# Design review of a minibinder against the CBM20 domain of glucoamylase P

Target, the CBM20 domain of *Amorphotheca resinae* glucoamylase P: VTSSCQVSITFNINATTYYGENLYVIGNSSDLGAWNIADAYPLSASAYTQDRPLWSAAIPLNAGEVISYQYVRQEDCDQPYIYETVNRTLTVPACGGAAVTTDDAWMG

Starting design, an 84-residue minibinder: GKVTFTAEIEGLDVEIEVTDNEVIITVDDDTITFRNDIERIREQKRALIESGKAKTPQAREHQQDPEIMAELFEAAEKGIELYQ

Here is the predicted structure of the unmutated complex.
Amino acid sequence: VTSSCQVSITFNINATTYYGENLYVIGNSSDLGAWNIADAYPLSASAYTQDRPLWSAAIPLNAGEVISYQYVRQEDCDQPYIYETVNRTLTVPACGGAAVTTDDAWMG
Amino acid sequence: GKVTFTAEIEGLDVEIEVTDNEVIITVDDDTITFRNDIERIREQKRALIESGKAKTPQAREHQQDPEIMAELFEAAEKGIELYQ
């Protein structure tokens, strides 16, 4: 289906990180890597501050889909991936629906 | 435990704070947090030297400069050594 049946989901998560760490969102959707860590979607820290440690990405997802997702962090130099201890879900709105933004915090 | 000291790096005033778990370096209004783990810091410094690129997701100009970051890594190493 074309872009008129995708809805933008903004994944916002607050997570304090060490130098060299990057965050990702992984989930059941192919757009979230279909649980393959190599295909996980990278989050941007462009708005990250010490007072608001925000990681964010806006991702078009298929309308009506029930998304299961987790946040993952990895420190540089081939350190192990560290998954959040919770699984999260959301339902993507119907075609033509309003964009959705999460307000998550890292759950170790 | 806590050790704090200051330095001047490339004309920037830098404050270094070392605790049991972290090395916190403040440059201008901005902070960079490292693990208090000398081997990780040395590994990250080697990666910087080999690639020529600072690996930080925060978009601050001084954090993107590999020469400044190399000096910050050296300051972090010294801080950990003094802390011990």
């Amino acid at each position: 289906v074309t872009s008129s049946c995708q809805v933008s989901i903004t994944f916002n998560i607050n997570a304090t990180t060490y130098y060299g760490e990057n965050l990702y969102v992984i989930g059941n959707s192919s757009d979230l890597g279909a649980w393959n860590i190599a295909d996980a979607y990278p989050l941007s820290a462009s708005a990250y501050t010490q007072d608001r440690p925000l990681w964010s990405a806006a991702i078009p997802l298929n309308a009506g889909e029930v998304i299961s997702y987790q946040y993952v962090r990895q420190e540089d130099c081939d350190q192990p991936y560290i998954y959040e201890t919770v699984n999260r879900t959301l339902t993507v709105p119907a075609c033509g629906g309003a964009a959705v933004t999460t307000d998550d915090a890292w759950m170790g | 435990g806590k050790v704090t000291f200051t330095a001047e790096i490339e004309g920037l005033d830098v404050e270094i704070e070392v605790t049991d778990n972290e090395v916190i370096i403040t440059v201008d209004d901005d902070t960079i947090t490292f693990r208090n783990d000398i081997e990780r810091i040395r590994e990250q410094k080697r990666a910087l030297i080999e690639s020529g690129k600072a690996k930080t997701p925060q978009a601050r100009e001084h954090q993107q400069d590999p020469e400044i970051m190399a000096e910050l890594f050296e300051a972090a190493e010294k801080g950990i050594e003094l802390y011990q």

The site lay mostly on target loops and centred on Y18 and Y19. It was flanked by target G20, E21 and N22, a patch containing A45, Y48, Q50 and W55, and an acidic stretch running from E75 to Q79.

In the starting design, binder strand 4 lay along the tyrosine loop, with a hydrogen bond joining the backbones of binder T33 and target Y19. Binder I32, F34, Q44, T56, M69 and F73 surrounded that tyrosine, while binder R35 and R40 formed salt bridges with the acidic stretch.

All structures and binding outcomes described here were computed rather than measured.

## 1. Q58A

The binder loop edit Q58A left predicted binding essentially unchanged. The glutamine had rested against target Y48, whereas the alanine only grazed target A45. This suggests that the contact with Y48 contributed little in this setting. The starting design remained the running best.

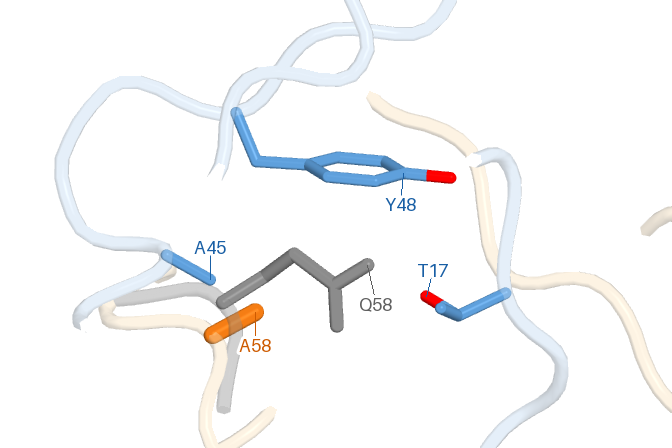
Binder edit Q58A, with the old side chain in gray, the new one in orange, and target T17, A45 and Y48 in blue. Dashes in these pictures mark polar contacts in a single prediction; the description keeps to bonds found in a majority of the models.

## 2. I32Q, E43L and P57F

The variant combining I32Q, E43L and P57F was predicted to bind worse and was set aside. On binder strand 4, Q32 still met target Y19, and on helix 1, L43 still met target C77. The loop changed more: binder P57 had lain against target A45 and W55, but F57 lay against target N22, Y24 and P42, with a backbone hydrogen bond to N22. Some packing against target Y18, E75 and Q79 also disappeared. The bulky ring may have displaced the loop, or a polar glutamine may have suited the surroundings of Y19 poorly, but the edits were not tested separately.

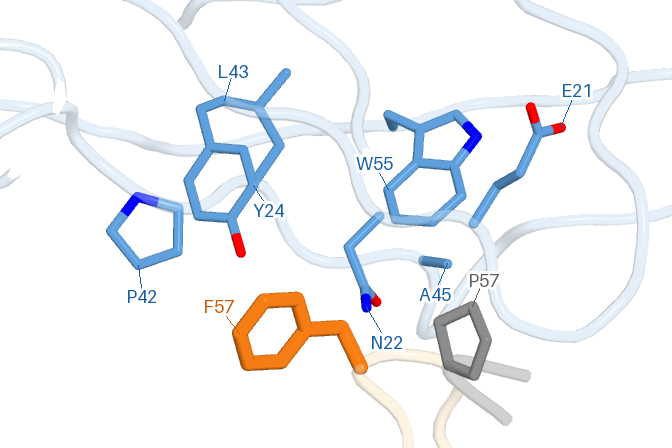
Binder edit P57F, shown with target residues including N22, Y24, P42, A45 and W55.

## 3. F73L

With F73L, in binder helix 2, the modelled interface was about as good as before, and the running best stood. Leucine contacted target Y19 as phenylalanine had, so a smaller hydrophobic side chain appeared sufficient. The binder loop gained hydrogen bonds to target G20 and N22 and contact with D76, while binder T56 and P57 lost their packing against target Y19 and W55, respectively.

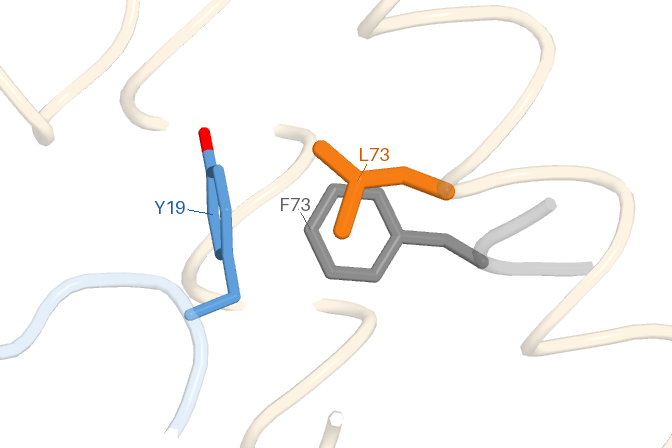
Binder edit F73L beside target Y19.

## 4. R40K, K55P and P57A

Together, R40K, K55P and P57A made no clear difference to predicted binding and were not kept. On binder helix 1, lysine preserved the arginine's salt bridges to target E75 and D76, though it lost the hydrogen bond to the D76 backbone and the contact with Q79. In the loop, binder K55 had bonded through its backbone to target Y19. P55 instead leaned on that tyrosine and bonded to target N22, which also gained hydrogen bonds from binder T56 and A57. The alanine stayed against target W55. Positive charge may be the main requirement at binder position 40, although gains in the loop could have masked a cost.

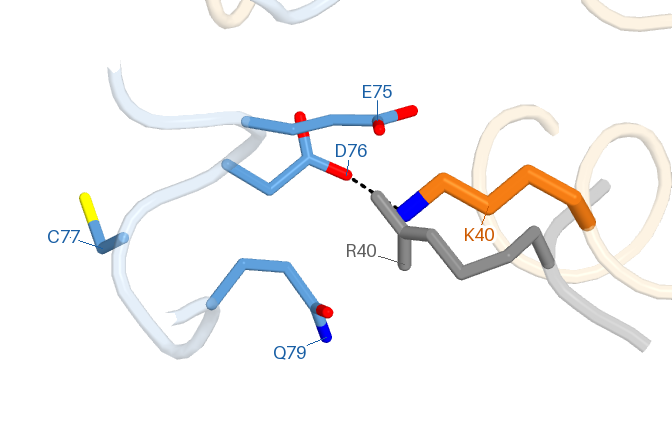
Binder edit R40K with target E75, D76, C77 and Q79.

## 5. K55A, P57G and F73L

Combining K55A, P57G and F73L improved the modelled interface slightly, and this variant became the running best. Binder A55 kept the backbone hydrogen bond to target Y19, settled against that residue and added a backbone-to-backbone bond with target G20. Binder G57 gave up the proline's packing against target A45 and W55, while L73 stayed on Y19.

Since F73L alone had been neutral, the loop edits probably contributed, though their shares could not be separated. A short side chain at 55 and a flexible glycine at 57 may have let the binder backbone sit closer to the tyrosine loop.

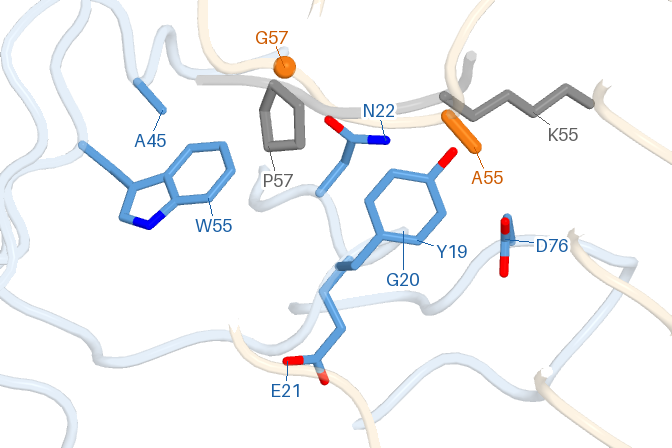
Binder edits P57G and K55A, with target residues including Y19, G20, N22, A45 and W55.

## 6. T33L

Predicted binding was improved by T33L, on binder strand 4, and the edit was carried forward. Like threonine, leucine lay against target Y18 and held the backbone hydrogen bond with Y19. Elsewhere, binder E22 gained a hydrogen bond to target Y18 and binder A59 reached target S46, while binder I32 lost contact with Y19. Position 33 kept the same partners, so a plausible explanation is that the larger, wholly nonpolar side chain covered the tyrosine ring better.

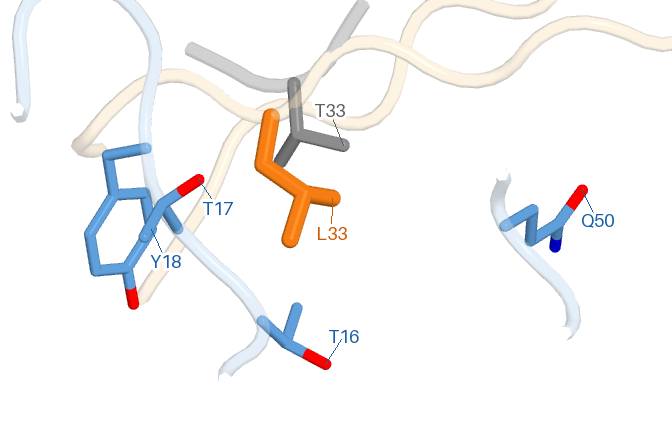
Binder edit T33L with target T16, T17, Y18 and Q50.

## 7. A47K and A54P

The modelled interface deteriorated with A47K and A54P, so the running best stayed as it was. Binder A47, on helix 1, had only brushed target C77, whereas lysine formed salt bridges with target D76 and D78. Binder loop position 54 had marginal contact with target Y19 as either alanine or proline.

Although binder R40 also gained a salt bridge to target D78, binder R40 and Q44 lost their hydrogen bonds to D76. Binder E43 left target C77 and came close to the like-charged D78. The added charge pairs may have been worth less than the arrangement they disturbed.

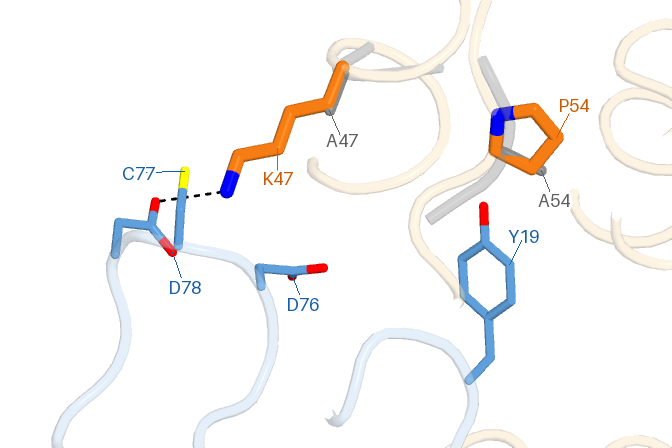
Binder edits A47K and A54P with target Y19, D76, C77 and D78.

## 8. A55L, R60Q and I80M

A variant carrying A55L, R60Q and I80M had reduced predicted binding and was dropped. Binder L55 reproduced the alanine's contacts with target Y19, G20 and D76. Further along the loop, Q60 bonded to the backbone of target Y48, which the arginine had scarcely reached. Binder position 80, on helix 2, had no stable target contact before or after. Other contacts were gained, so the contact pattern does not explain the decline, and no single edit can be blamed.

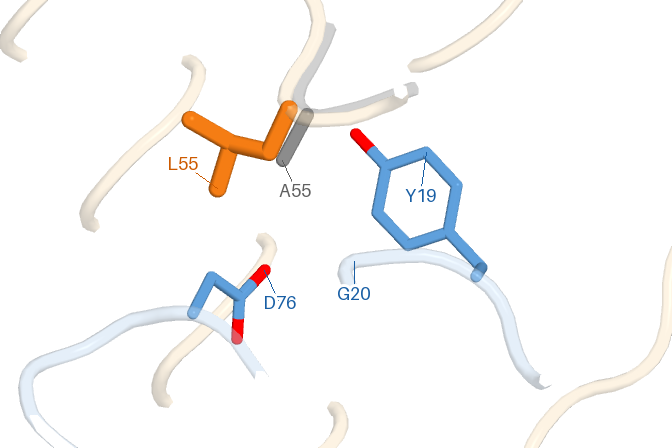
Binder edit A55L with target Y19, G20 and D76.

## 9. N21D

On its own, N21D left predicted binding about the same and was not retained. This binder loop position lay at the fringe of target Y18 as either an amide or an acid, which may be why the charge mattered little. Elsewhere, new backbone hydrogen bonds formed to target Q50 and A45, while binder T31 lost its bond to Q50 and binder R35 lost a salt bridge to target E21.

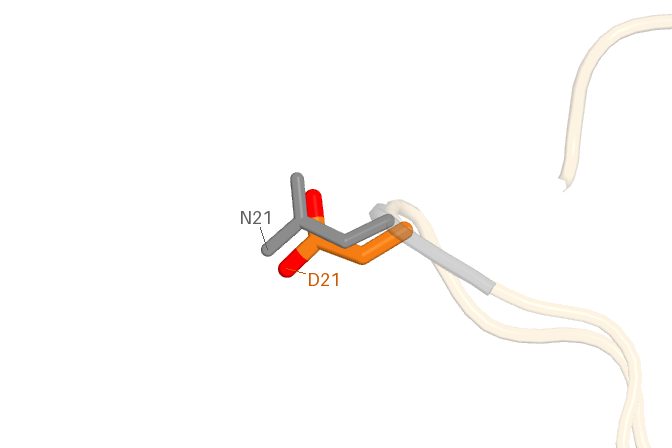
Binder edit N21D, with no target residue close enough to be drawn.

## 10. L33F, A47V and A55Y

With L33F, A47V and A55Y, the design was predicted to bind far worse, and none of them was kept. Binder F33 preserved the leucine's contacts with target Y18 and Y19, and V47 had no lasting contact with the target. Binder Y55 spread across target Y19, G20 and E21 and bonded to the E21 backbone, but lost the alanine's backbone hydrogen bonds to Y19 and G20. Binder R35 and R40 also lost interactions with acidic target residues.

A large ring at 55 may have pushed the loop backbone out of place. However, every edit added bulk, and crowding at 33 or 47 could also have contributed.

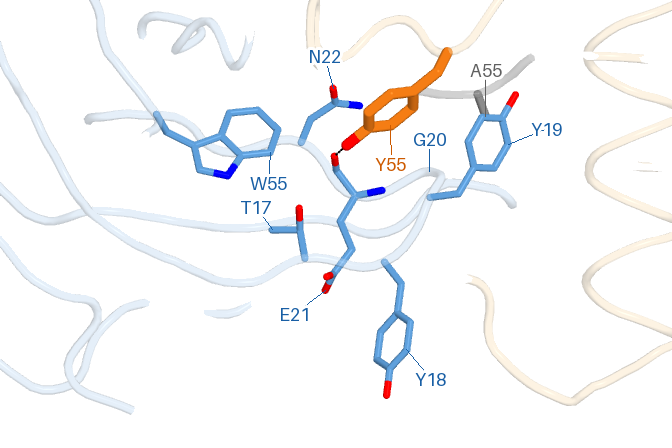
Binder edit A55Y, with target residues including Y19, G20, E21 and N22.

## 11. N21D and Q63L

Pairing N21D with Q63L produced no appreciable change in predicted binding, and the running best was retained. Binder D21 again only skirted target Y18, and binder loop position 63 stayed clear of the target as either residue. The hydrogen bond from binder T31 to target Q50 was lost again without evident cost, suggesting that it was dispensable.

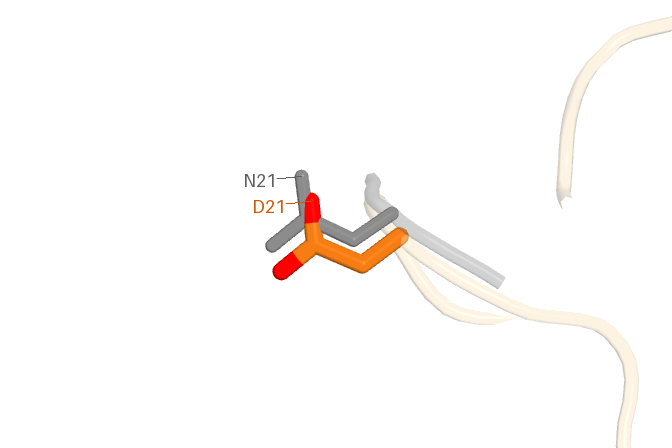
Close-up of binder edit N21D, with no target residue near enough to appear.

## 12. N21D and A54P

N21D together with A54P gave slightly improved predicted binding, and both entered the running best. Binder positions 21 and 54 remained only in glancing contact with target Y18 and Y19, respectively. Nearby, binder T56 gained backbone and side-chain hydrogen bonds to target N22, while binder A55 lost its bond to target G20. Binder R35 lost its salt bridge to target E21, and binder R40 its packing against target E75.

Because N21D alone had been neutral, the small gain points to A54P, at least alongside D21. Proline restricts the backbone and may have steadied a useful loop shape. This also makes A47K the likelier cause of the decline in variant 7.

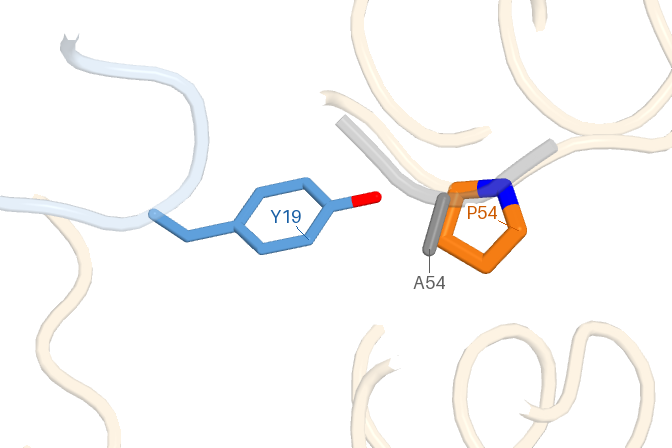
Binder edit A54P with target Y19.

## 13. A47F

The single edit A47F made the modelled interface deteriorate sharply and was rejected. Phenylalanine, like alanine, hardly reached target C77. Binder T56 exchanged its hydrogen bonds to target N22 for contact with Y19, and binder R35 and R40 regained interactions with target E21 and E75.

These shifts do not readily explain so large a drop. Lysine, valine and phenylalanine at 47 all appeared in poorer variants, which suggests that this part of helix 1 had little room for anything larger than alanine.

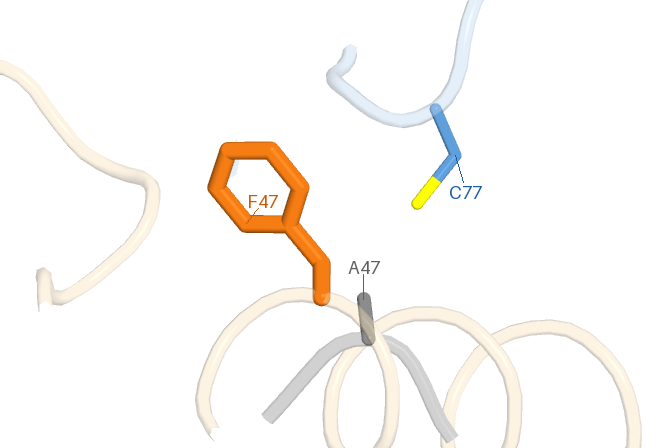
Binder edit A47F with target C77.

## 14. R35Y and T56H

Predicted binding was greatly reduced by R35Y with T56H, leaving the running best in place. On binder strand 4, Y35 still lay against target Y18 and E75 and added a hydrogen bond to E21, but a neutral side chain could not replace the arginine's salt bridge to E75. In the loop, binder H56 lost the threonine's hydrogen bonds to target N22. Binder Q44 also lost its bond to target D76. Removing a positive charge beside an acidic surface is a plausible cause, although the effect of the histidine was not isolated.

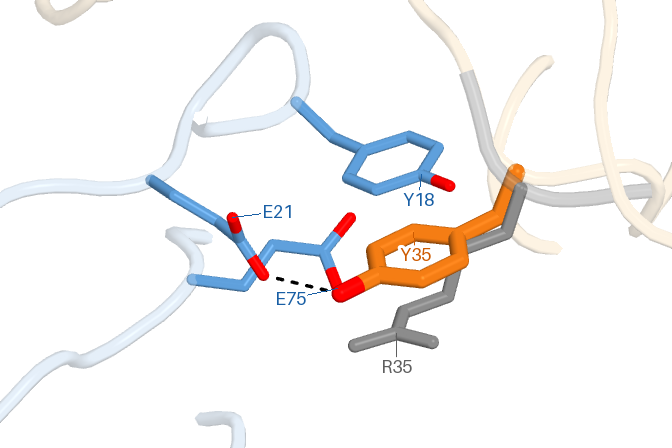
Binder edit R35Y with target Y18, E21 and E75.

## 15. G57A

After G57A, predicted binding was effectively unchanged, and the running best kept its glycine. That residue had sat loosely near target E21, N22, A45 and W55, whereas alanine rested against W55. Binder A59 gained contact with target S46, and binder T56 again traded its bonds to target N22 for contact with Y19. Because that trade was tolerated here, it was probably not the main reason for the drop with A47F.

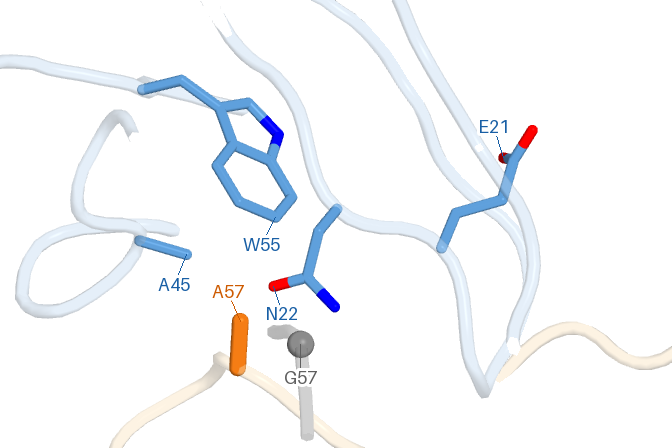
Binder edit G57A with target E21, N22, A45 and W55.

## The final design and what the target wants

The best design overall was variant 12: GKVTFTAEIEGLDVEIEVTDDEVIITVDDDTILFRNDIERIREQKRALIESGKPATGQAREHQQDPEIMAELLEAAEKGIELYQ

It carried N21D, T33L, A54P, K55A, P57G and F73L. It was predicted to bind far better than the starting design, and its interface was modelled with confidence.

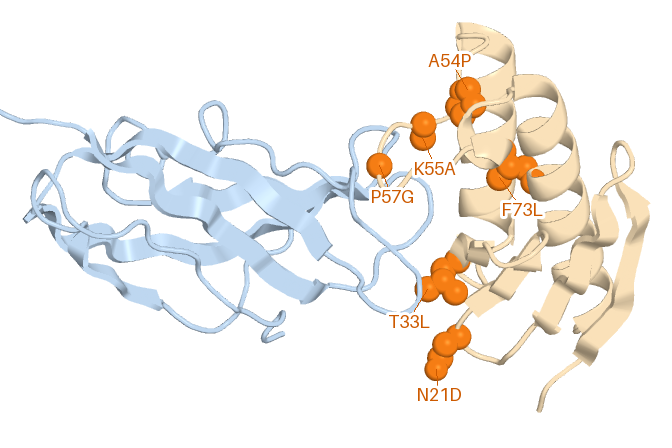
The whole final complex, with the target in pale blue, the binder in pale orange, and side chains that differ from the start as orange spheres.

The predictions favor a binder that encloses target Y18 and Y19 with hydrophobic side chains and secures them with hydrogen bonds. Binder L33 covered Y18 and bonded to the Y19 backbone, and leucine there was the clearest single gain. Binder I32, F34, Q44, M69 and L73 surrounded Y19. Either leucine or phenylalanine served at 73, while F34, Q44 and M69 were never varied.

Facing target E75 and D76, the predictions favor keeping positive charge at binder positions 35 and 40, with lysine tolerated at 40 in one combination. In the binder loop, they lean toward proline at 54, a compact residue at 55, threonine at 56, and glycine or alanine at 57, though much of that evidence came from combined edits. The edits tried at binder positions 21, 58 and 63 mattered little.

The clearest thing to avoid is bulk at binder position 47. Leucine or tyrosine at 55, phenylalanine at 57, and R35Y with T56H also appeared only in variants predicted to bind worse. Extra salt bridges or hydrogen bonds at the rim did not reliably improve the modelled interface, so the fit around the target's two tyrosines should come first.